Mutating a minibinder against cytochrome c

Our target was a cytochrome c from Alphaproteobacteria, with this sequence: MKTKLRSLGLAALALTIGGTVMQGVTVAPAGHLVVGQQAQAGTATAEQAQALLARAVAKIKADGQDVAFKAFSDRQGGFIEGELYVFVFDMKGIYLASGGNPALVGMDAIDLKDAEGKALVREMVALAKGKGEGSVDYVWLNRATNKVEHKRSLIQKVGDSIVGVGYYHE

The starting design was a minibinder of 76 residues: MSLSREELYEFFSQMSKDISPDDVKKLFDLIMEEFPNVSPEKLHDIFQLFYFVVKRGKSKNPEEAIKYVKEKMKLD

Co-folded model of the target and the binder:
Amino acid sequence: MKTKLRSLGLAALALTIGGTVMQGVTVAPAGHLVVGQQAQAGTATAEQAQALLARAVAKIKADGQDVAFKAFSDRQGGFIEGELYVFVFDMKGIYLASGGNPALVGMDAIDLKDAEGKALVREMVALAKGKGEGSVDYVWLNRATNKVEHKRSLIQKVGDSIVGVGYYHE
Amino acid sequence: MSLSREELYEFFSQMSKDISPDDVKKLFDLIMEEFPNVSPEKLHDIFQLFYFVVKRGKSKNPEEAIKYVKEKMKLD
């Protein structure tokens, strides 16, 4: 076990150092994946989260809430992009959709606090009632890393629903 | 990449800091025993739902909590 772990880890580091980024690839990837590729492998950016949120809002407007919320909660519904997913609350803080965990639909999350005591859902409801959009910072499980990490969720009020997409930062 | 048992325990422990460590371990072991054939990603979802059940104080009976989770997630 240790022999395979050492070999795998060291080989990966050596390939990264000797590989594509420094010299042989600087000429070829001057545009370096800027053309429609992810900015970083396995890590979602704020721009990707905003794009998914916009697409979720467009889906609601095009197909109505019933169809859209089902798609957001379906792992094959087209609204899960790596660690990014769509979630929806009503104005009382009840889950209407969750791409992260569809079983949460119907749960009353108004009093939910993160591991640091943040009342994340109450803040989302306050933003929706106020400006109708904004962001909320809290700690949440990152499904890609299986660790509790800092998450920033972009939220937007759509009718009487609060639609959000979060991305992990730091 | 699959979630390991240790990674799942870490997840549940971090979510459940307001529950005694002994109770966290007992509940974790019960969930792992009850759901032995589900994918690691689904186990993560099961743990997340159990957090809501425990936090809401709706069930003090493990069998009732497991039944609720099975119904909510459409598990057999």

Every structure and binding outcome here was computed, and none was measured.

The first mutant carried F52→A, in the binder's third helix, and it was predicted to bind more weakly than the starting design. The phenylalanine had rested against target L104, M107, A109 and L112, a hydrophobic patch well suited to a broad aromatic ring. With only a methyl group left, the binder could not be placed reliably on the target, which suggested that the ring was an anchor. The starting sequence remained our working design, the one on which the next mutant was built.

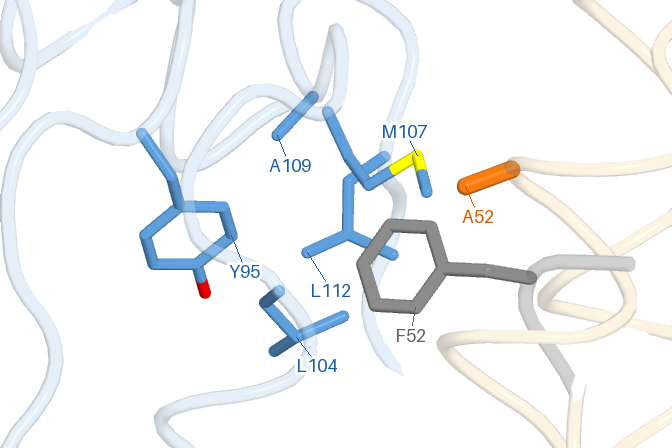
F52→A is shown with the old side chain in gray, the new one in orange, and target Y95, L104, M107, A109 and L112 in blue. Throughout, dashed lines are the polar contacts of just the one model drawn; the description keeps to bonds found in a majority of the models.

Given E7→Q, in the first helix, the mutant was expected to roughly equal the working design. The glutamate had made a backbone hydrogen bond with target N146, whereas the neutral glutamine only grazed that residue. The binder shifted, and its E41 gained a salt bridge to target R143. The loss and the gain may have offset each other, and the mutation was not kept.

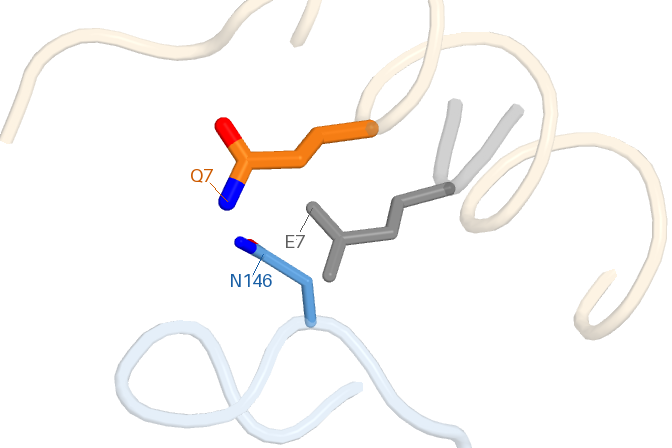
E7→Q is shown beside target N146.

Following F52→V, back in the third helix, the binder was predicted to hold the target less tightly. As with alanine, no trustworthy binding arrangement emerged. Valine is hydrophobic but short and branched, so it presumably could not cover target L104, M107, A109 and L112 as the ring had. Greasiness without reach seemed insufficient here, and the binder kept F52.

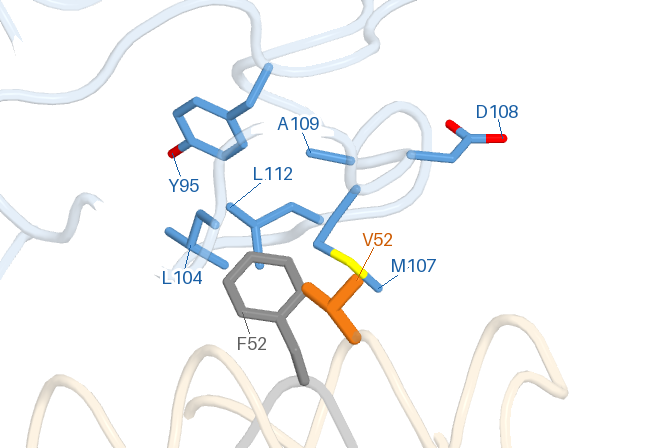
F52→V is shown with target Y95, L104, M107, D108, A109 and L112.

After K17→R, in a binder loop, the modelled interface was more stable. The lysine had made no lasting contact with the target. In a shifted pose, the arginine lay against target A115 and hydrogen-bonded to its backbone. Both side chains are positive, so the benefit probably came from arginine's longer reach and its flat, donor-rich guanidinium group. This mutant became the working design.

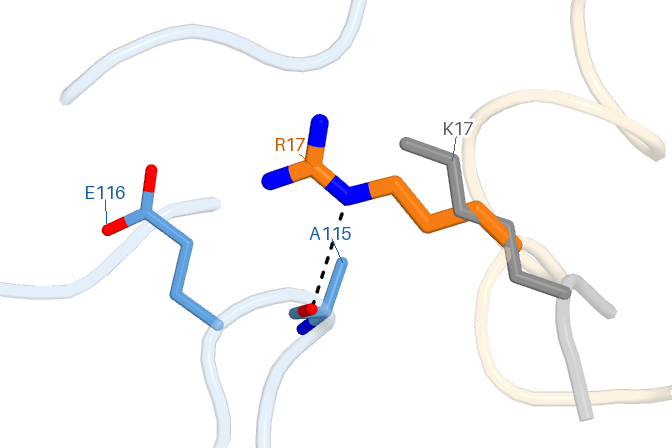
K17→R is shown near target A115 and E116.

For D45→K in the third helix together with M73→S in the fourth, the prediction was a large impairment. Binder D45 had sat against target N101, made a backbone hydrogen bond with it, and formed a salt bridge with target R143, while binder M73 had covered target A103. The mutant could not be docked with confidence. Lysine would bring a positive charge toward that arginine, and serine would give up hydrophobic surface, but neither mutation was tried alone, so the blame could not be divided. Both were dropped.

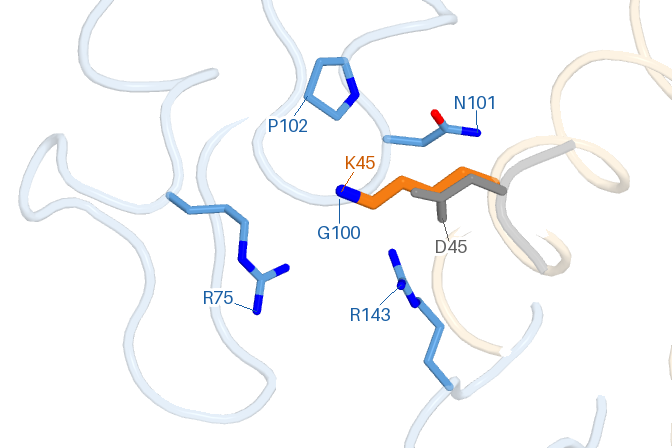
D45→K is shown with the mutant laid onto the earlier design's pose, among target R75, G100, N101, P102 and R143.

The Q14→W mutant, changed in the first helix, was predicted to bind on par with the working design. Glutamine had only brushed target A115, N146, K147 and V148, while the larger tryptophan settled against target D114 and A115. As the pose adjusted, binder Q48 met target L104 and binder R56 formed a salt bridge with target D111, but binder E7 lost its bond to target N146. The new contacts brought no evident net benefit, and glutamine stayed.

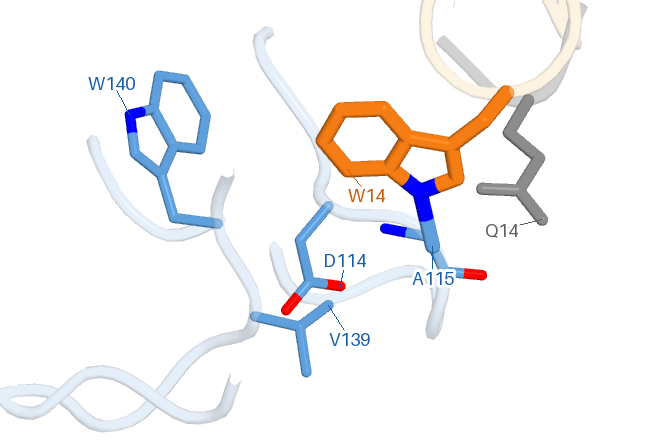
Q14→W is shown with the old binder laid onto the new pose, beside target D114, A115, V139 and W140.

Given R56→N, in the third helix, the mutant was expected to surpass the working design by a wide margin. Arginine had leaned on target M107 and hydrogen-bonded to the backbone of target D108. Asparagine preserved that bond and nestled against D108 itself. A shorter, less flexible side chain may have made the same bond at lower cost. However, the binder also moved, its E7 losing the bond to target N146 and its H44 losing its hydrogen bond and packing with target R143, so the contacts did not fully explain the size of the gain. The mutation was carried forward.

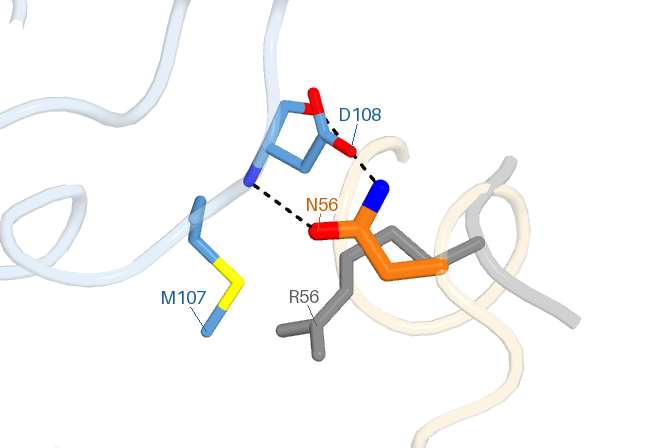
R56→N is shown with the old binder laid onto the new pose, next to target M107 and D108.

Following K72→R, in the fourth helix, the binder was predicted to hold on about as tightly as before. Lysine had touched target A103 and hydrogen-bonded to the backbone of target V105. Arginine did the same, while also bonding to the backbone of A103 and reaching target M107. Elsewhere, binder F52 gained contact with target D108, but binder L49 came away from M107. This looked like a redistribution of contacts, and lysine was retained.

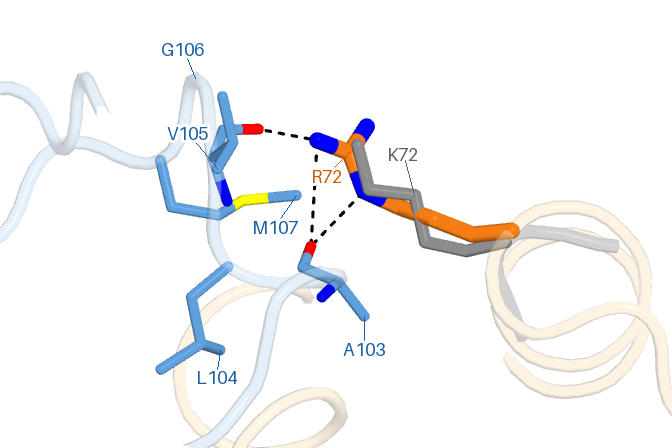
K72→R is shown with target A103, L104, V105, G106 and M107.

After Q14→Y, in the first helix, the computed interface was about as stable as before. Where glutamine had skimmed target A115 and V148, tyrosine rested more fully on A115, and binder F52 again picked up target D108. As with tryptophan, adding an aromatic ring here was not enough in itself, and the working design stood.

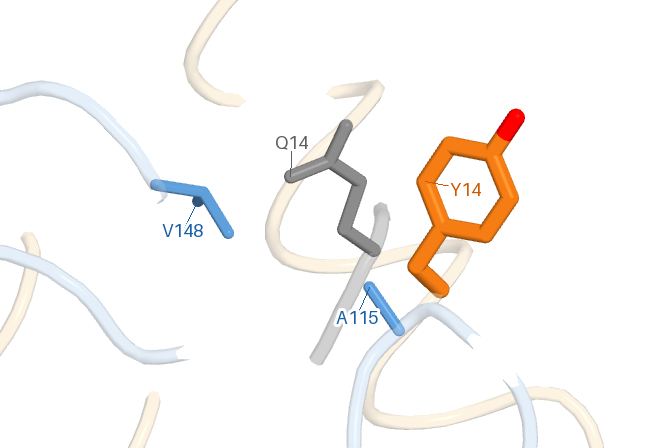
Q14→Y is shown beside target A115 and V148.

For L3→K, in the loop near the binder's amino terminus, the prediction was an improvement. Leucine had lain against target N146, yet lysine found no consistent partner in the shifted pose. The contacts therefore did not explain the result, although a charged side chain generally tolerates an exposed position better than a hydrophobic one. This mutant became the working design.

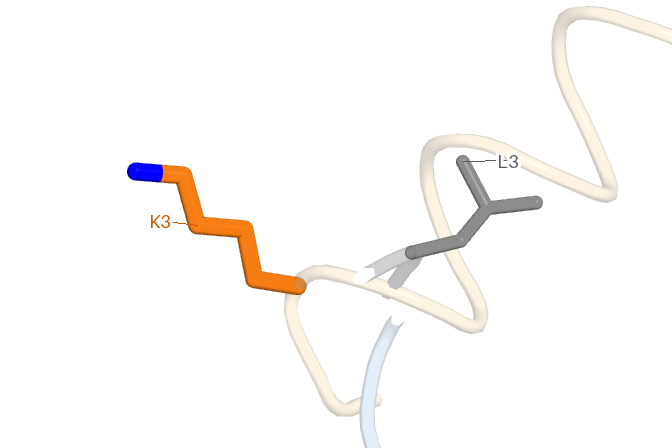
L3→K is shown with the old binder laid onto the new pose and no target residue close enough to draw.

The mutant combining E7→Q and E10→K, both in the first helix, was predicted to bind much like the working design. Neither position engaged the target steadily, before or after. That was presumably why a sizeable change in charge mattered so little, and neither mutation was adopted.

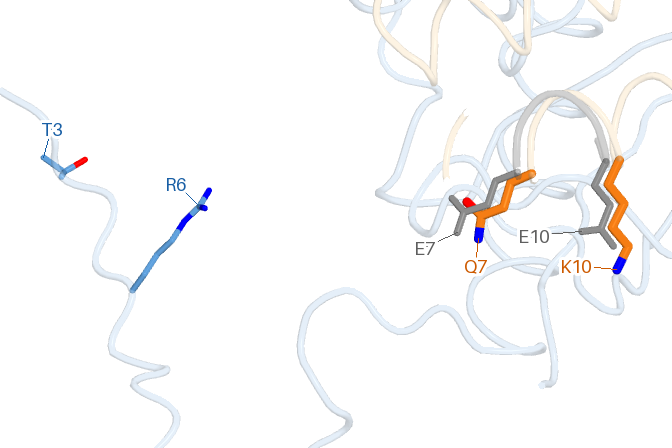
E7→Q and E10→K are shown with target T3 and R6.

Given Q14→Y in the first helix and H44→L in the third, the mutant was expected to bind better than the working design. Binder Q14 had rested on target A115. The tyrosine extended across target A115, W140, L141 and V148 and hydrogen-bonded to the backbone of target V139, a setting suited to a ring with a polar tip. At binder position 44, histidine had contacted target L141 and N146, whereas leucine lay along target R143.

The pose shifted too. Binder K3 bonded to the backbone of target R143, and binder F11 came against that same residue. Binder R17 moved its hydrogen bond from the backbone of target A115 to that of D114, and binder K58 left target M107. Since tyrosine alone had made little difference earlier, leucine may have helped it settle in. But H44→L was never tried alone, and L3→K had arrived in between, so neither mutation could take sole credit. Both were carried forward.

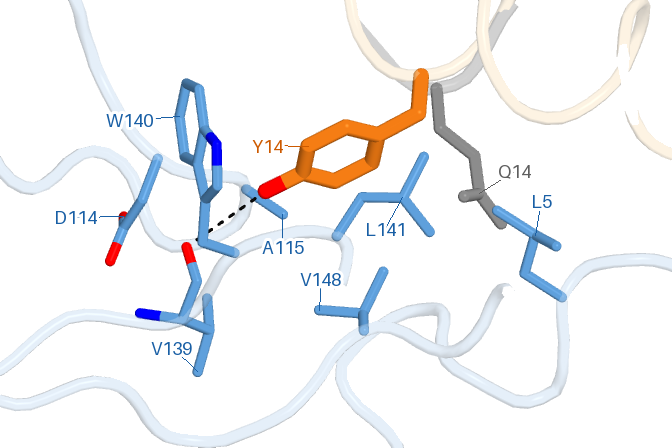
Q14→Y is shown with the old binder laid onto the new pose, among target L5, D114, A115, V139, W140, L141 and V148.

Following S13→T, in the first helix, predicted binding was essentially as tight as before. Neither small hydroxyl side chain kept hold of the target. With a shift in pose, binder Q48 gained a hydrogen bond to target R143 but left target L104, and binder Y14 slipped off target W140. These changes apparently balanced out, and serine stayed.

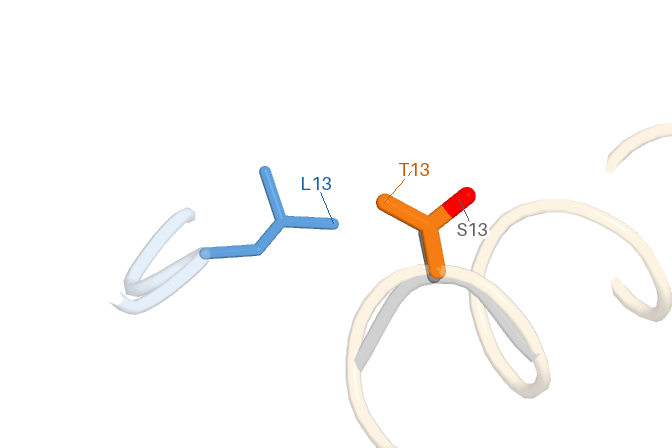
S13→T is shown with the old binder laid onto the new pose, near target L13.

After E10→P, also in the first helix, the modelled interface was less stable. In the working design, binder E10 had come to hydrogen-bond with target N146. Proline made no lasting contact, and the binder adopted a different pose. Lysine had been tolerated here earlier, when the position was not engaged, so the cause could have been the lost bond, proline's tendency to disrupt a helix, or both. The mutation was discarded.

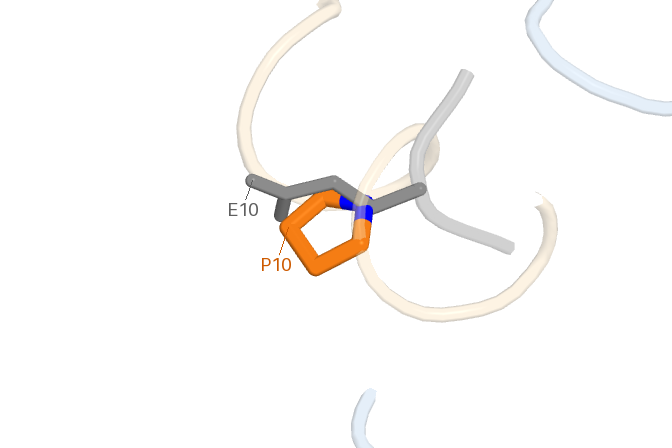
E10→P is shown with the old binder laid onto the new pose and no target residue within drawing distance.

For F11→Y, one residue along that helix, the prediction was a wash. Although the pose shifted, either ring sat against target L141 and R143. The added hydroxyl seemed neither to find a partner nor to get in the way, and the binder kept its phenylalanine.

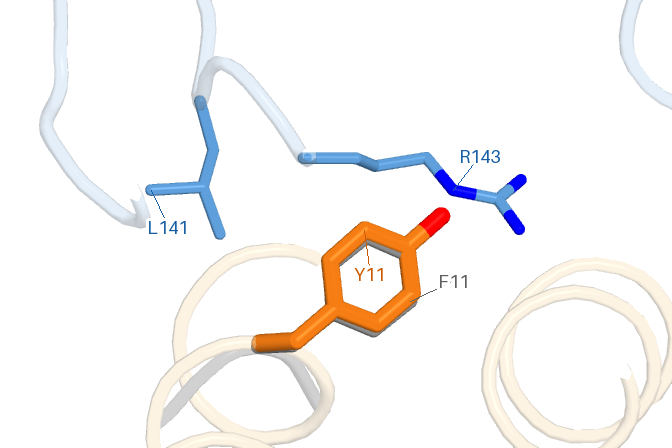
F11→Y is shown with target L141 and R143.

The Q48→E mutant, changed in the third helix, was predicted to bind far more weakly than the working design. Glutamate preserved glutamine's hydrogen bond to target N101 and its contact with target L104, and even added a salt bridge to target R143. But the binder shifted. Its L44 gained target L141, while its K3 and F11 lost their hold on R143 and its Y14 came off L141. Binder E41 and D45 already paired with that arginine, so another acid may have crowded negative charge into the interface and been costly to strip of water. Glutamine was retained.

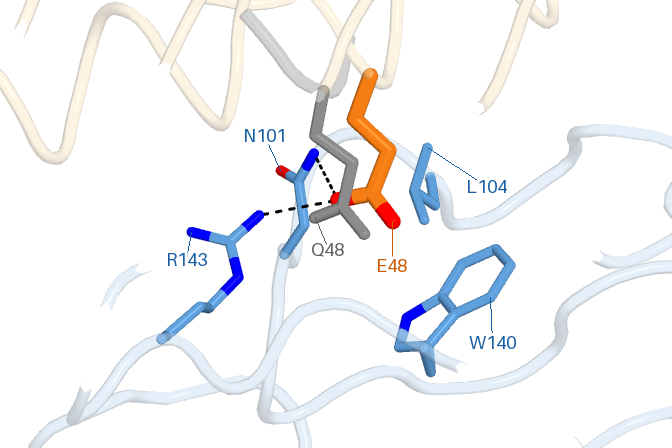
Q48→E is shown among target N101, L104, W140 and R143.

Given L49→F, in the third helix, the mutant was expected to fall far short of the working design. Phenylalanine touched target A103, L104 and M107, just as leucine had, but the pose moved. Binder F52 lost target D108, binder Y68 lost target M107, and binder K72 lost its hydrogen bond to the backbone of target V105. The bulkier ring plausibly acted as a wedge in a space that leucine already filled, and it was not kept.

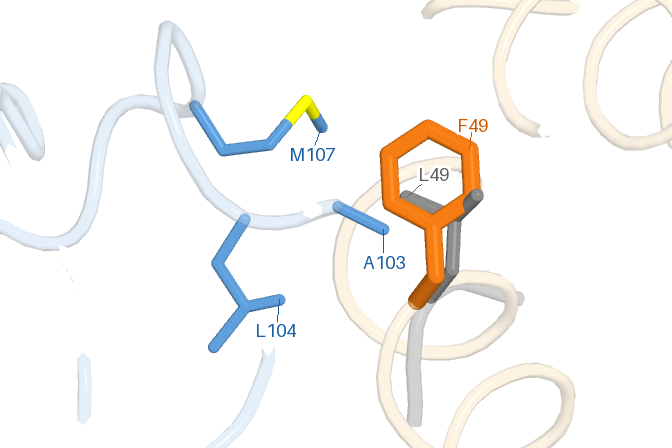
L49→F is shown with the old binder laid onto the new pose, beside target A103, L104 and M107.

The best design overall thus carried L3→K, Q14→Y, K17→R, H44→L and R56→N. Its interface was modelled with confidence, and it was predicted to bind far better than the starting design. Its sequence was: MSKSREELYEFFSYMSRDISPDDVKKLFDLIMEEFPNVSPEKLLDIFQLFYFVVKNGKSKNPEEAIKYVKEKMKLD

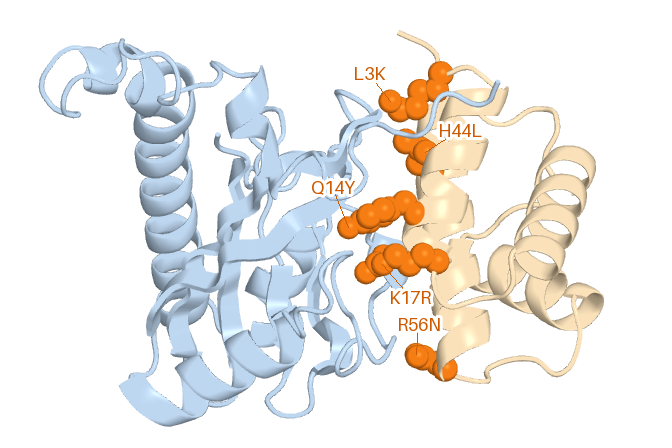
The whole final complex is shown with the target in pale blue, the binder in pale orange, and the side chains that differ from the start as orange spheres.

So what did this target want from a binder? The predictions favored closely fitted hydrophobic side chains over the patch around target A103, L104 and M107. That meant a full aromatic ring at binder position 52 and a leucine at 49, flanked in the model by binder Y68 and M73. On the target strand around W140 and L141, they favored binder Y14 in the company of L44, and accepted either phenylalanine or tyrosine at binder position 11.

Around those patches, the predictions favored polar side chains that reached the target's backbone: a compact asparagine at binder position 56, arginine at 17, and either lysine or arginine at 72. Lysine was also preferred to leucine at binder position 3. Facing target N101 and R143, the favored design kept an acid at binder position 45 and a neutral amide at 48. The changes to avoid in the binder were shrinking F52, enlarging L49 to a ring, making Q48 acidic, putting proline at position 10, and combining a charge reversal at D45 with a small polar residue in place of M73.